Researcher: The target is segregation and condensation protein B from Cardiobacteriaceae, possibly just one domain of it: MNTLTNRIEALLFTRNSGLSVNDIAQALNADKTAVVAALNELMKRYESSAISVVEIASGWRLQVRPDYFSDICALNHMQPVTYSRAFWETLAYIVYHQPVTRAEIDRVRGVTTNTRIYQQLFDLGWIVVAGQKEVVGRPDLLATTRAFLDDFGVQTLAELPPLSAIEQFIVAGDDNEQKK

The starting binder is a 73-residue minibinder: MSSSAKERFKSLLRRRNSRLRSGSISSRREAGKEFLFVLFFRLFSFLLDDDDDDELNELIEEYFNEFARRIRR

Predicted starting complex, target first:
């Protein structure tokens, strides 16, 4: 059956990034209201499946429920990729101080950052070159991407906690675990 | 960061790492906000040169890598 719901399912199946209602409507030449109704039907279809239909920052996508991730890794004989401490430090600095140059990161870190770390961040789609700094050499300015927001399940960078919130977050985590 | 706050944070991370492994995470949005906070804490600890606690560093690295595995499917 070539229903709108099935056509949407096919589009979502082929992508890792989300598709907005507008993108789906344009691609399929369909009403946005009909697309929303079909997405709700598709969510219901997947209620008890290992696959879920979810809305992330870039739109709607299919994804495997986390409960099954280890089964997929076992089938593919993939070792889980692990990232170094330096990788996470570099990402954290970019997130909070973007736009920044590699030299600025190296200066703060006190060592030259391995170019493999930047390659990993680019390959994940988490950072981009956002421009060049107007200094001698015109080095690339690095910033995070929409894919970073999508992968981490946040809407905007404004959701980043300020430095002063660290003790408050720790206390809230102890007291307010019942808030979901 | 004080010793007491460090120990409370380690306890938080142990609980969160257990939940990540079992798949009992609530919403992706709530998990993402928690990740950004842990990322911020990593940066804060690094910038203040207060990163010599091997257990804390290990718990943070475990958290990041467990989270990254789940978002990459």

What is the site like?

Modeller: It is mostly helical, with aromatic residues such as Phe69, Trp88 and Tyr96, charged ones such as Arg85 and Glu89, and a largely nonpolar stretch from Leu160 to Ile170. All structures and binding outcomes here are computed, not measured. Substitutions are in the binder, and the residues they contact are the target's.

Researcher: The starting design has no reliable placement on the target, so no contacts can be assigned. Is predicted binding better or worse after changing phenylalanine 41 to asparagine, in helix 2?

Modeller: Worse, apparently. The mutant cannot be placed reliably either, so contacts offer no explanation.

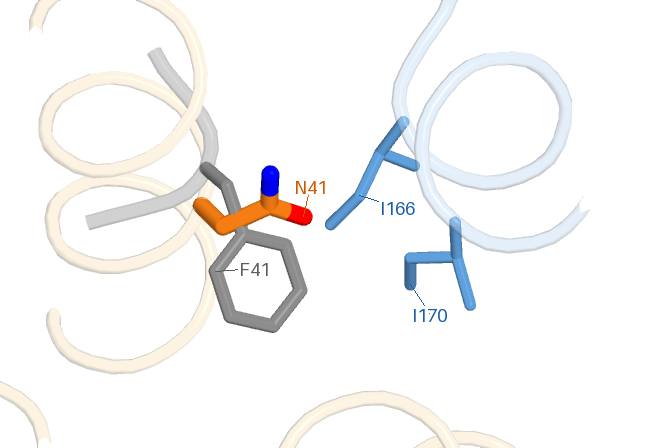
Phenylalanine 41 to asparagine near Ile166 and Ile170, with the old side chain gray, the new one orange and target residues blue. Throughout, dashed lines are the polar contacts of just the one model drawn; the text goes by what most predictions agree on, which may be fewer bonds.

Researcher: Take glutamate 30 to aspartate in helix 2 with isoleucine 71 to arginine in helix 3, neither with known contacts. Do they leave predicted binding intact?

Modeller: No, they impair it. The placement remains uncertain, and neither substitution can be singled out.

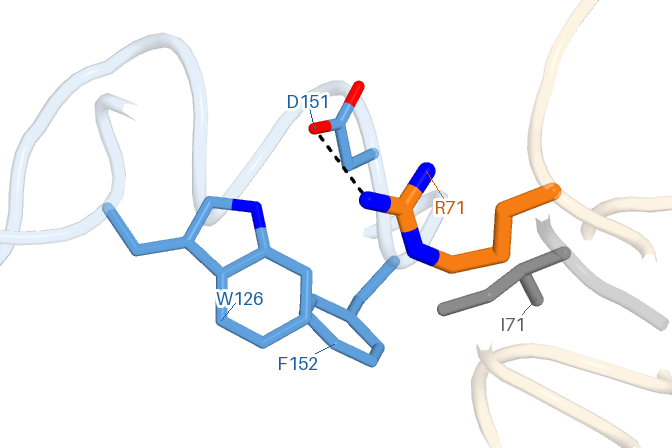
Isoleucine 71 to arginine, with the target's Trp126, Asp151 and Phe152.

Researcher: Two helix 3 residues, again without known contacts, change together: glutamate 61 to leucine and phenylalanine 64 to methionine. True or false: this mutant is predicted to bind less tightly than the starting design.

Modeller: False; it is predicted to bind more tightly, and becomes the best design so far. It now has a credible placement, with Leu61 grazing Tyr83, Ser84, Arg85 and Trp88, and Met64 resting against Trp88. Two flexible nonpolar side chains may suit the surface around that ring, though their contributions cannot be separated here.

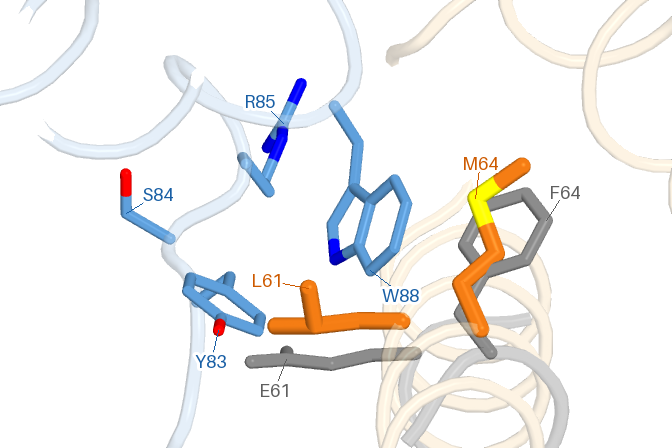
Glutamate 61 to leucine and phenylalanine 64 to methionine, with the target's Tyr83, Ser84, Arg85 and Trp88.

Researcher: In helix 2, Phe44 lies against Ile166. Does modelled binding survive phenylalanine 44 to leucine?

Modeller: Yes, it is about the same, so the substitution is not kept. Leu44 touches Ile166 and Phe169, while the binder's Met1 loses Ile170 and its Arg69 loses Pro80. Another sizeable nonpolar side chain can apparently do this job.

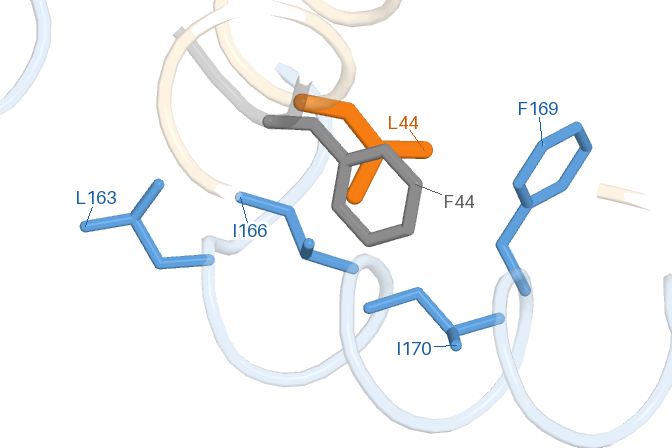
Phenylalanine 44 to leucine, with the target's Leu163, Ile166, Phe169 and Ile170.

Researcher: Its neighbour Leu43 contacts Ala92, Tyr93 and Tyr96. Does leucine 43 to proline improve predicted recognition of the target?

Modeller: No, recognition worsens, and the binder's placement becomes uncertain. Proline lacks the backbone hydrogen that a helix needs for its hydrogen bonding, so it probably distorts helix 2 as well as removing leucine's contacts.

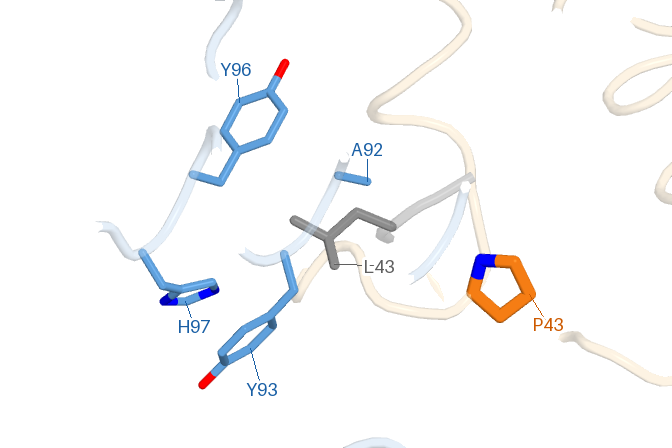
Leucine 43 to proline, laid onto the earlier design's pose, with the target's Ala92, Tyr93, Tyr96 and His97.

Researcher: The binder's Leu61 only brushes Tyr83, Ser84, Arg85 and Trp88. Would modelled binding be better or worse after leucine 61 to arginine?

Modeller: Worse, with no dependable placement. Arginine might be repelled by Arg85, but the design with glutamate here also lacked a clear placement, so the position may simply prefer an uncharged side chain.

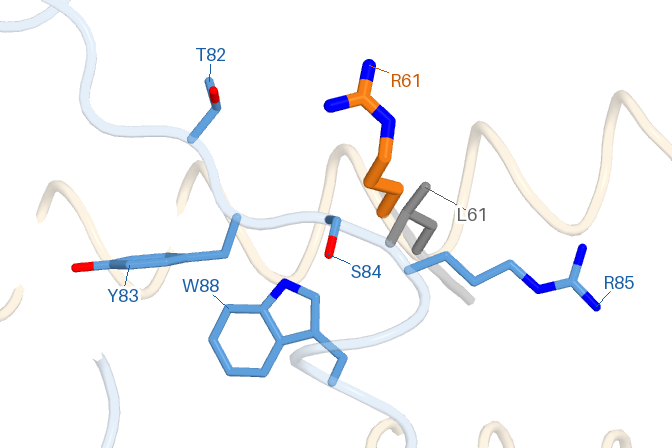
Leucine 61 to arginine, with the target's Tyr83, Ser84, Arg85 and Trp88.

Researcher: Leu36, in helix 2, touches Val154 and Leu160, and its backbone hydrogen-bonds to Tyr96. Does leucine 36 to phenylalanine leave predicted binding intact?

Modeller: Yes, and it improves it, making this the best design so far. Phe36 keeps Val154 and Leu160 and also reaches Phe148, Phe152 and Pro161, so the ring probably fills a hydrophobic pocket more fully. Elsewhere, the binder's Phe41 meets Phe169, and its Arg8 and Arg69 hydrogen-bond to the backbones of Phe169 and Val81, respectively.

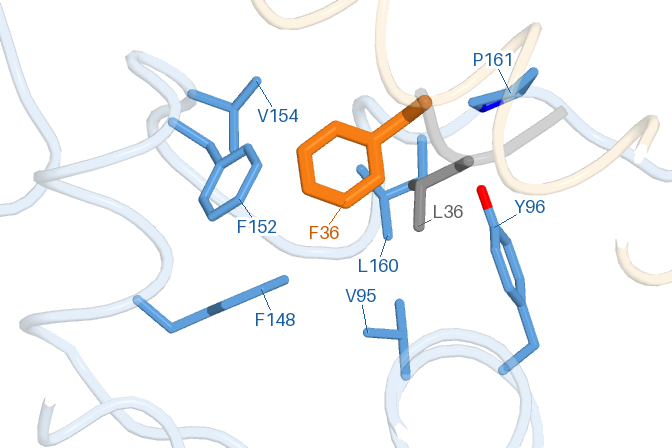
Leucine 36 to phenylalanine, with the target's Tyr96, Phe148, Phe152, Val154, Leu160 and Pro161.

Researcher: Asn65, in helix 3, sits against Thr82 and Tyr83 and hydrogen-bonds to Trp88 and the Tyr83 backbone. True or false: changing asparagine 65 to threonine gives looser predicted binding than the best design so far.

Modeller: True, far looser, and the mutant cannot be placed with confidence. Asparagine's amide can donate and accept hydrogen bonds through separate atoms. Threonine's shorter, branched side chain probably cannot bridge the same partners.

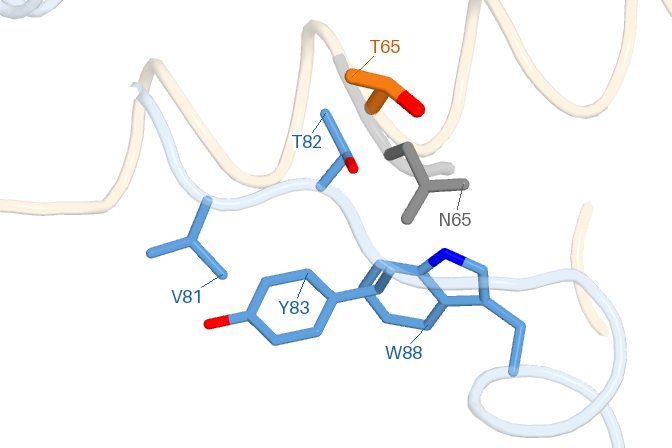
Asparagine 65 to threonine, with the target's Val81, Thr82, Tyr83 and Trp88.

Researcher: Met64 leans on Trp88. Does predicted binding survive reverting methionine 64 to phenylalanine?

Modeller: No, it weakens greatly, although Phe64 still touches Trp88. The binder's Arg28 gains Gly153 and its Leu39 gains Val95, but its Met1 loses Ile170, its Phe36 loses Pro161, and its Arg8 loses the bond to Phe169. A rigid ring may shift the whole binder where methionine adapts. This isolates a benefit of Met64, at least in the present design.

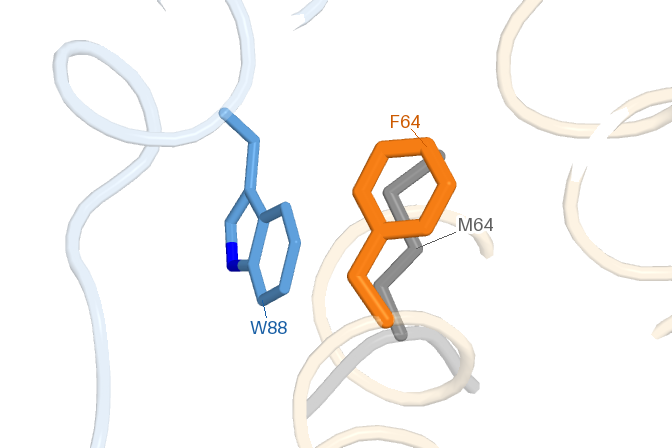
Methionine 64 to phenylalanine, with the target's Trp88.

Researcher: At that same contact with Trp88, does methionine 64 to tryptophan improve modelled recognition?

Modeller: No, it becomes far worse, and no trustworthy placement remains. Both aromatic replacements fare badly, suggesting that the space beside Trp88 suits a slender, flexible chain.

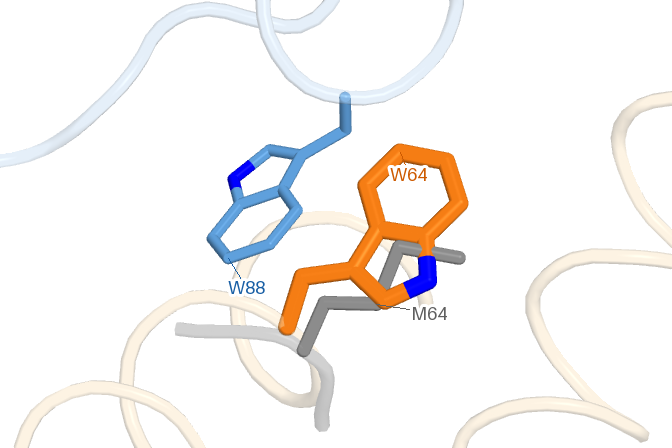
Methionine 64 to tryptophan, with the target's Trp88.

Researcher: Phe44 now contacts Leu163, Ile166, Glu167 and Ile170. Is binding expected to be better or worse after phenylalanine 44 to glycine?

Modeller: Worse. Gly44 hardly reaches Ile166, the binder's Arg8 loses its bond to Phe169, and its Phe36 loses Pro161. Since leucine was tolerated, the likely need is nonpolar bulk. Glycine may also loosen the helix.

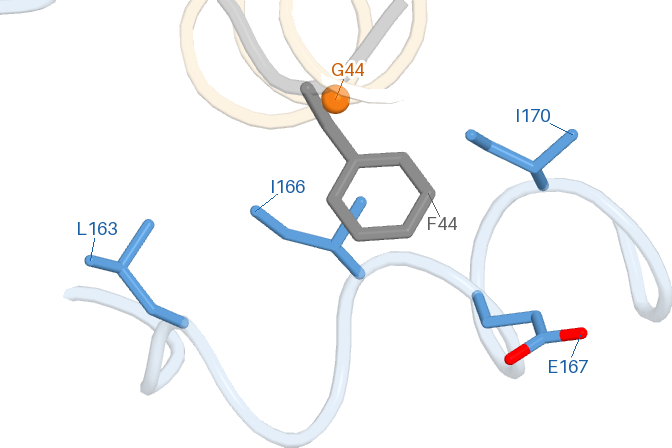
Phenylalanine 44 to glycine, with the target's Leu163, Ile166, Glu167 and Ile170.

Researcher: Arg70, in helix 3, lies against the target's Phe69. Does arginine 70 to phenylalanine leave predicted binding intact?

Modeller: Yes, and it improves it greatly, so this is the best design so far. Phe70 contacts both Phe69 and Cys73, and the binder's Ile25 also comes to touch Phe69. The likely gain is a small hydrophobic cluster, covering the target's ring better than a charged side chain can.

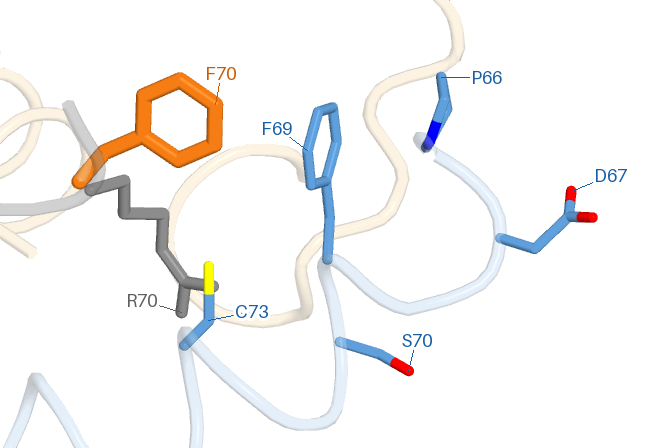
Arginine 70 to phenylalanine, with the target's Pro66, Phe69, Ser70 and Cys73.

Researcher: Arg28, in helix 2, also touches Phe69, and sits near the target's like-charged Arg61. True or false: changing arginine 28 to phenylalanine loosens predicted binding.

Modeller: True, by a large margin. Phe28 leaves Phe69 for Asp151, Phe152 and Gly153. The binder's Arg15 gains a salt bridge to Asp174, but its Arg8 loses the bond to Phe169, and its Phe36 loses Pro161 and a backbone bond to Tyr96. The relocated ring may disturb the surrounding fit, outweighing any relief of charge repulsion.

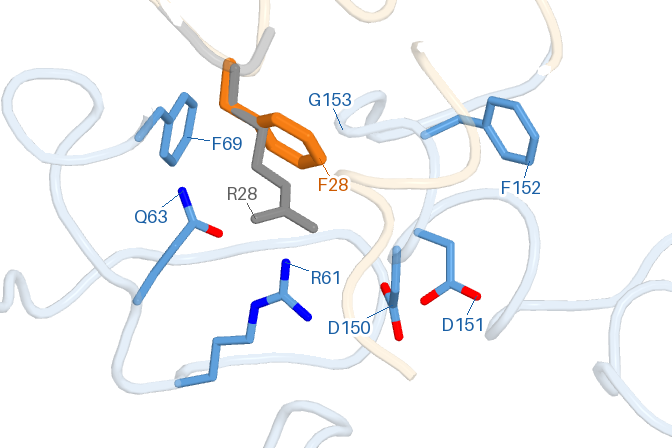
Arginine 28 to phenylalanine, with the target's Arg61, Phe69, Asp151, Phe152 and Gly153.

Researcher: Phe44 covers Leu163, Ile166 and Ile170, while Asn57, in helix 3, touches Arg85. Does modelled binding survive phenylalanine 44 to glycine together with asparagine 57 to aspartate?

Modeller: No, it weakens. Gly44 makes no lasting contact, and Asp57 only skims Arg85 despite their opposite charges. The binder's Leu47 gains Tyr93, but the hydrogen bonds from its Arg8 and Phe36 disappear. Glycine alone was harmful earlier and could account for this, leaving aspartate's effect unknown.

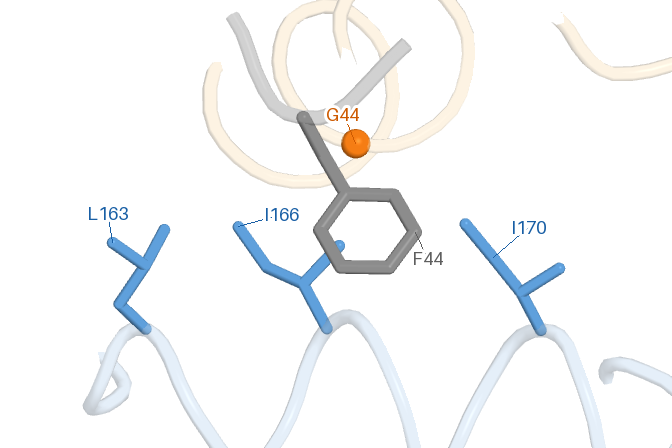
Phenylalanine 44 to glycine, with the target's Leu163, Ile166 and Ile170.

Researcher: Phe37, in helix 2, contacts Pro161, Ala165, Ile166 and Phe169. Does phenylalanine 37 to leucine improve predicted recognition?

Modeller: No, it worsens. Leu37 keeps the same partners, so those alone do not explain it. The binder's Phe9, Leu12 and Arg15 gain contacts, while its Ile25 loses Phe69, its Phe40 loses Pro161, and its Arg8 loses the bond to Phe169. Perhaps the smaller side chain lets the binder settle differently.

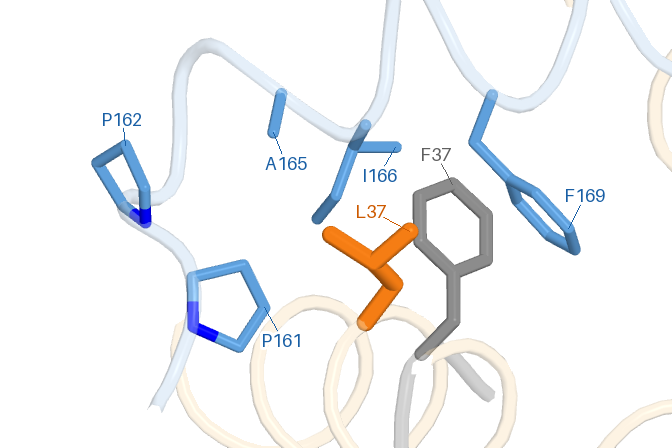
Phenylalanine 37 to leucine, with the target's Pro161, Ala165, Ile166 and Phe169.

Researcher: Ala5, in helix 1, grazes Phe169 and Ile170, and Arg28 still touches Phe69 near the target's Arg61. Is predicted binding better or worse after alanine 5 to valine plus arginine 28 to phenylalanine?

Modeller: Far worse. Val5 rests against Ile170, and Phe28 again moves, to Phe152 and Gly153. The binder's Met1 loses Ile170, its Ile25 loses Phe69, and its Phe40 loses Pro162. Phe28 alone brought a large predicted loss, so it is the likely cause, and valine offers no evident rescue.

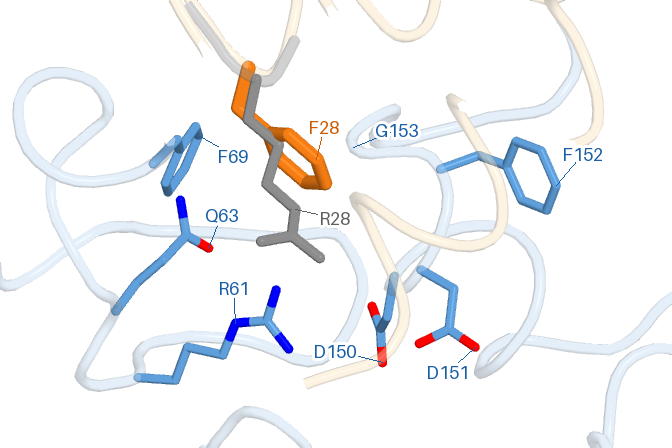
Arginine 28 to phenylalanine, with the target's Arg61, Phe69, Phe152 and Gly153.

Researcher: Met1, at the binder's tip, touches Ile170, and Leu61 now lies against Arg85. Do methionine 1 to tyrosine and leucine 61 to glutamate together leave predicted binding intact?

Modeller: No, they impair it severely. Tyr1 finds no stable contact, and Glu61 just brushes Tyr83, with no salt bridge to Arg85. The binder's Arg69 gains a hydrogen bond to Thr82, but its Phe9 loses Phe169, its Arg8 loses the bond there, and its Ile25 loses Phe69. Either substitution could be responsible, though the result fits a nonpolar preference at position 61.

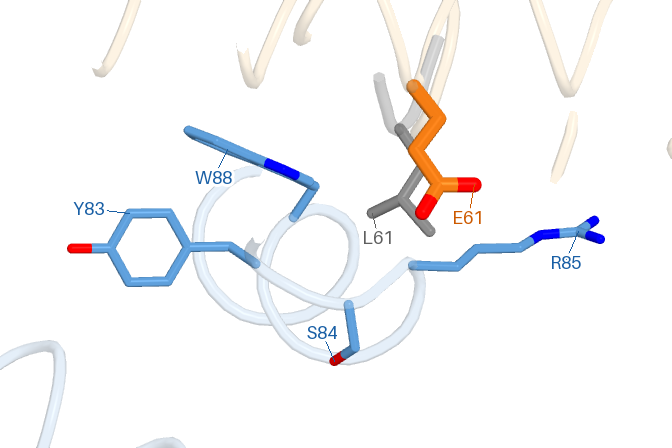
Leucine 61 to glutamate, with the target's Tyr83, Ser84, Arg85 and Trp88.

Researcher: Which design is best overall?

Modeller: The one combining glutamate 61 to leucine, phenylalanine 64 to methionine, leucine 36 to phenylalanine and arginine 70 to phenylalanine. It has a confidently modelled interface and far better predicted binding than the start.

Its sequence is: MSSSAKERFKSLLRRRNSRLRSGSISSRREAGKEFFFVLFFRLFSFLLDDDDDDELNELILEYMNEFARFIRR

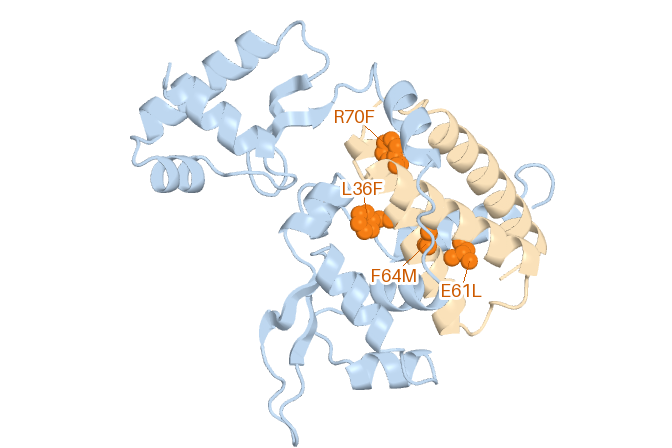
The whole final complex, with the target pale blue, the binder pale orange and side chains that differ from the start as orange spheres.

Researcher: What does this target want from a binder?

Modeller: The predictions favor a nonpolar face on helix 2: Phe36 in the pocket lined by Phe148, Phe152, Val154 and Leu160, Phe37 against Pro161 and Phe169, Leu43 against Tyr93 and Tyr96, and phenylalanine or leucine at 44 against Ile166. On helix 3, they favor Leu61 beside Arg85, flexible Met64 against Trp88, Asn65 hydrogen-bonding to Tyr83 and Trp88, and Phe70 against Phe69 and Cys73. Salt bridges from the binder's Arg29, Arg42 and Asp51 to Glu159, Glu89 and Arg85, respectively, also appear, though untested.

They disfavor proline at binder position 43, glycine at 44, leucine at 37, threonine at 65, and arginine, or possibly any charge, at 61. Aromatic rings suit only some positions: phenylalanine is favored at 36 and 70, but Arg28 and Met64 are better kept.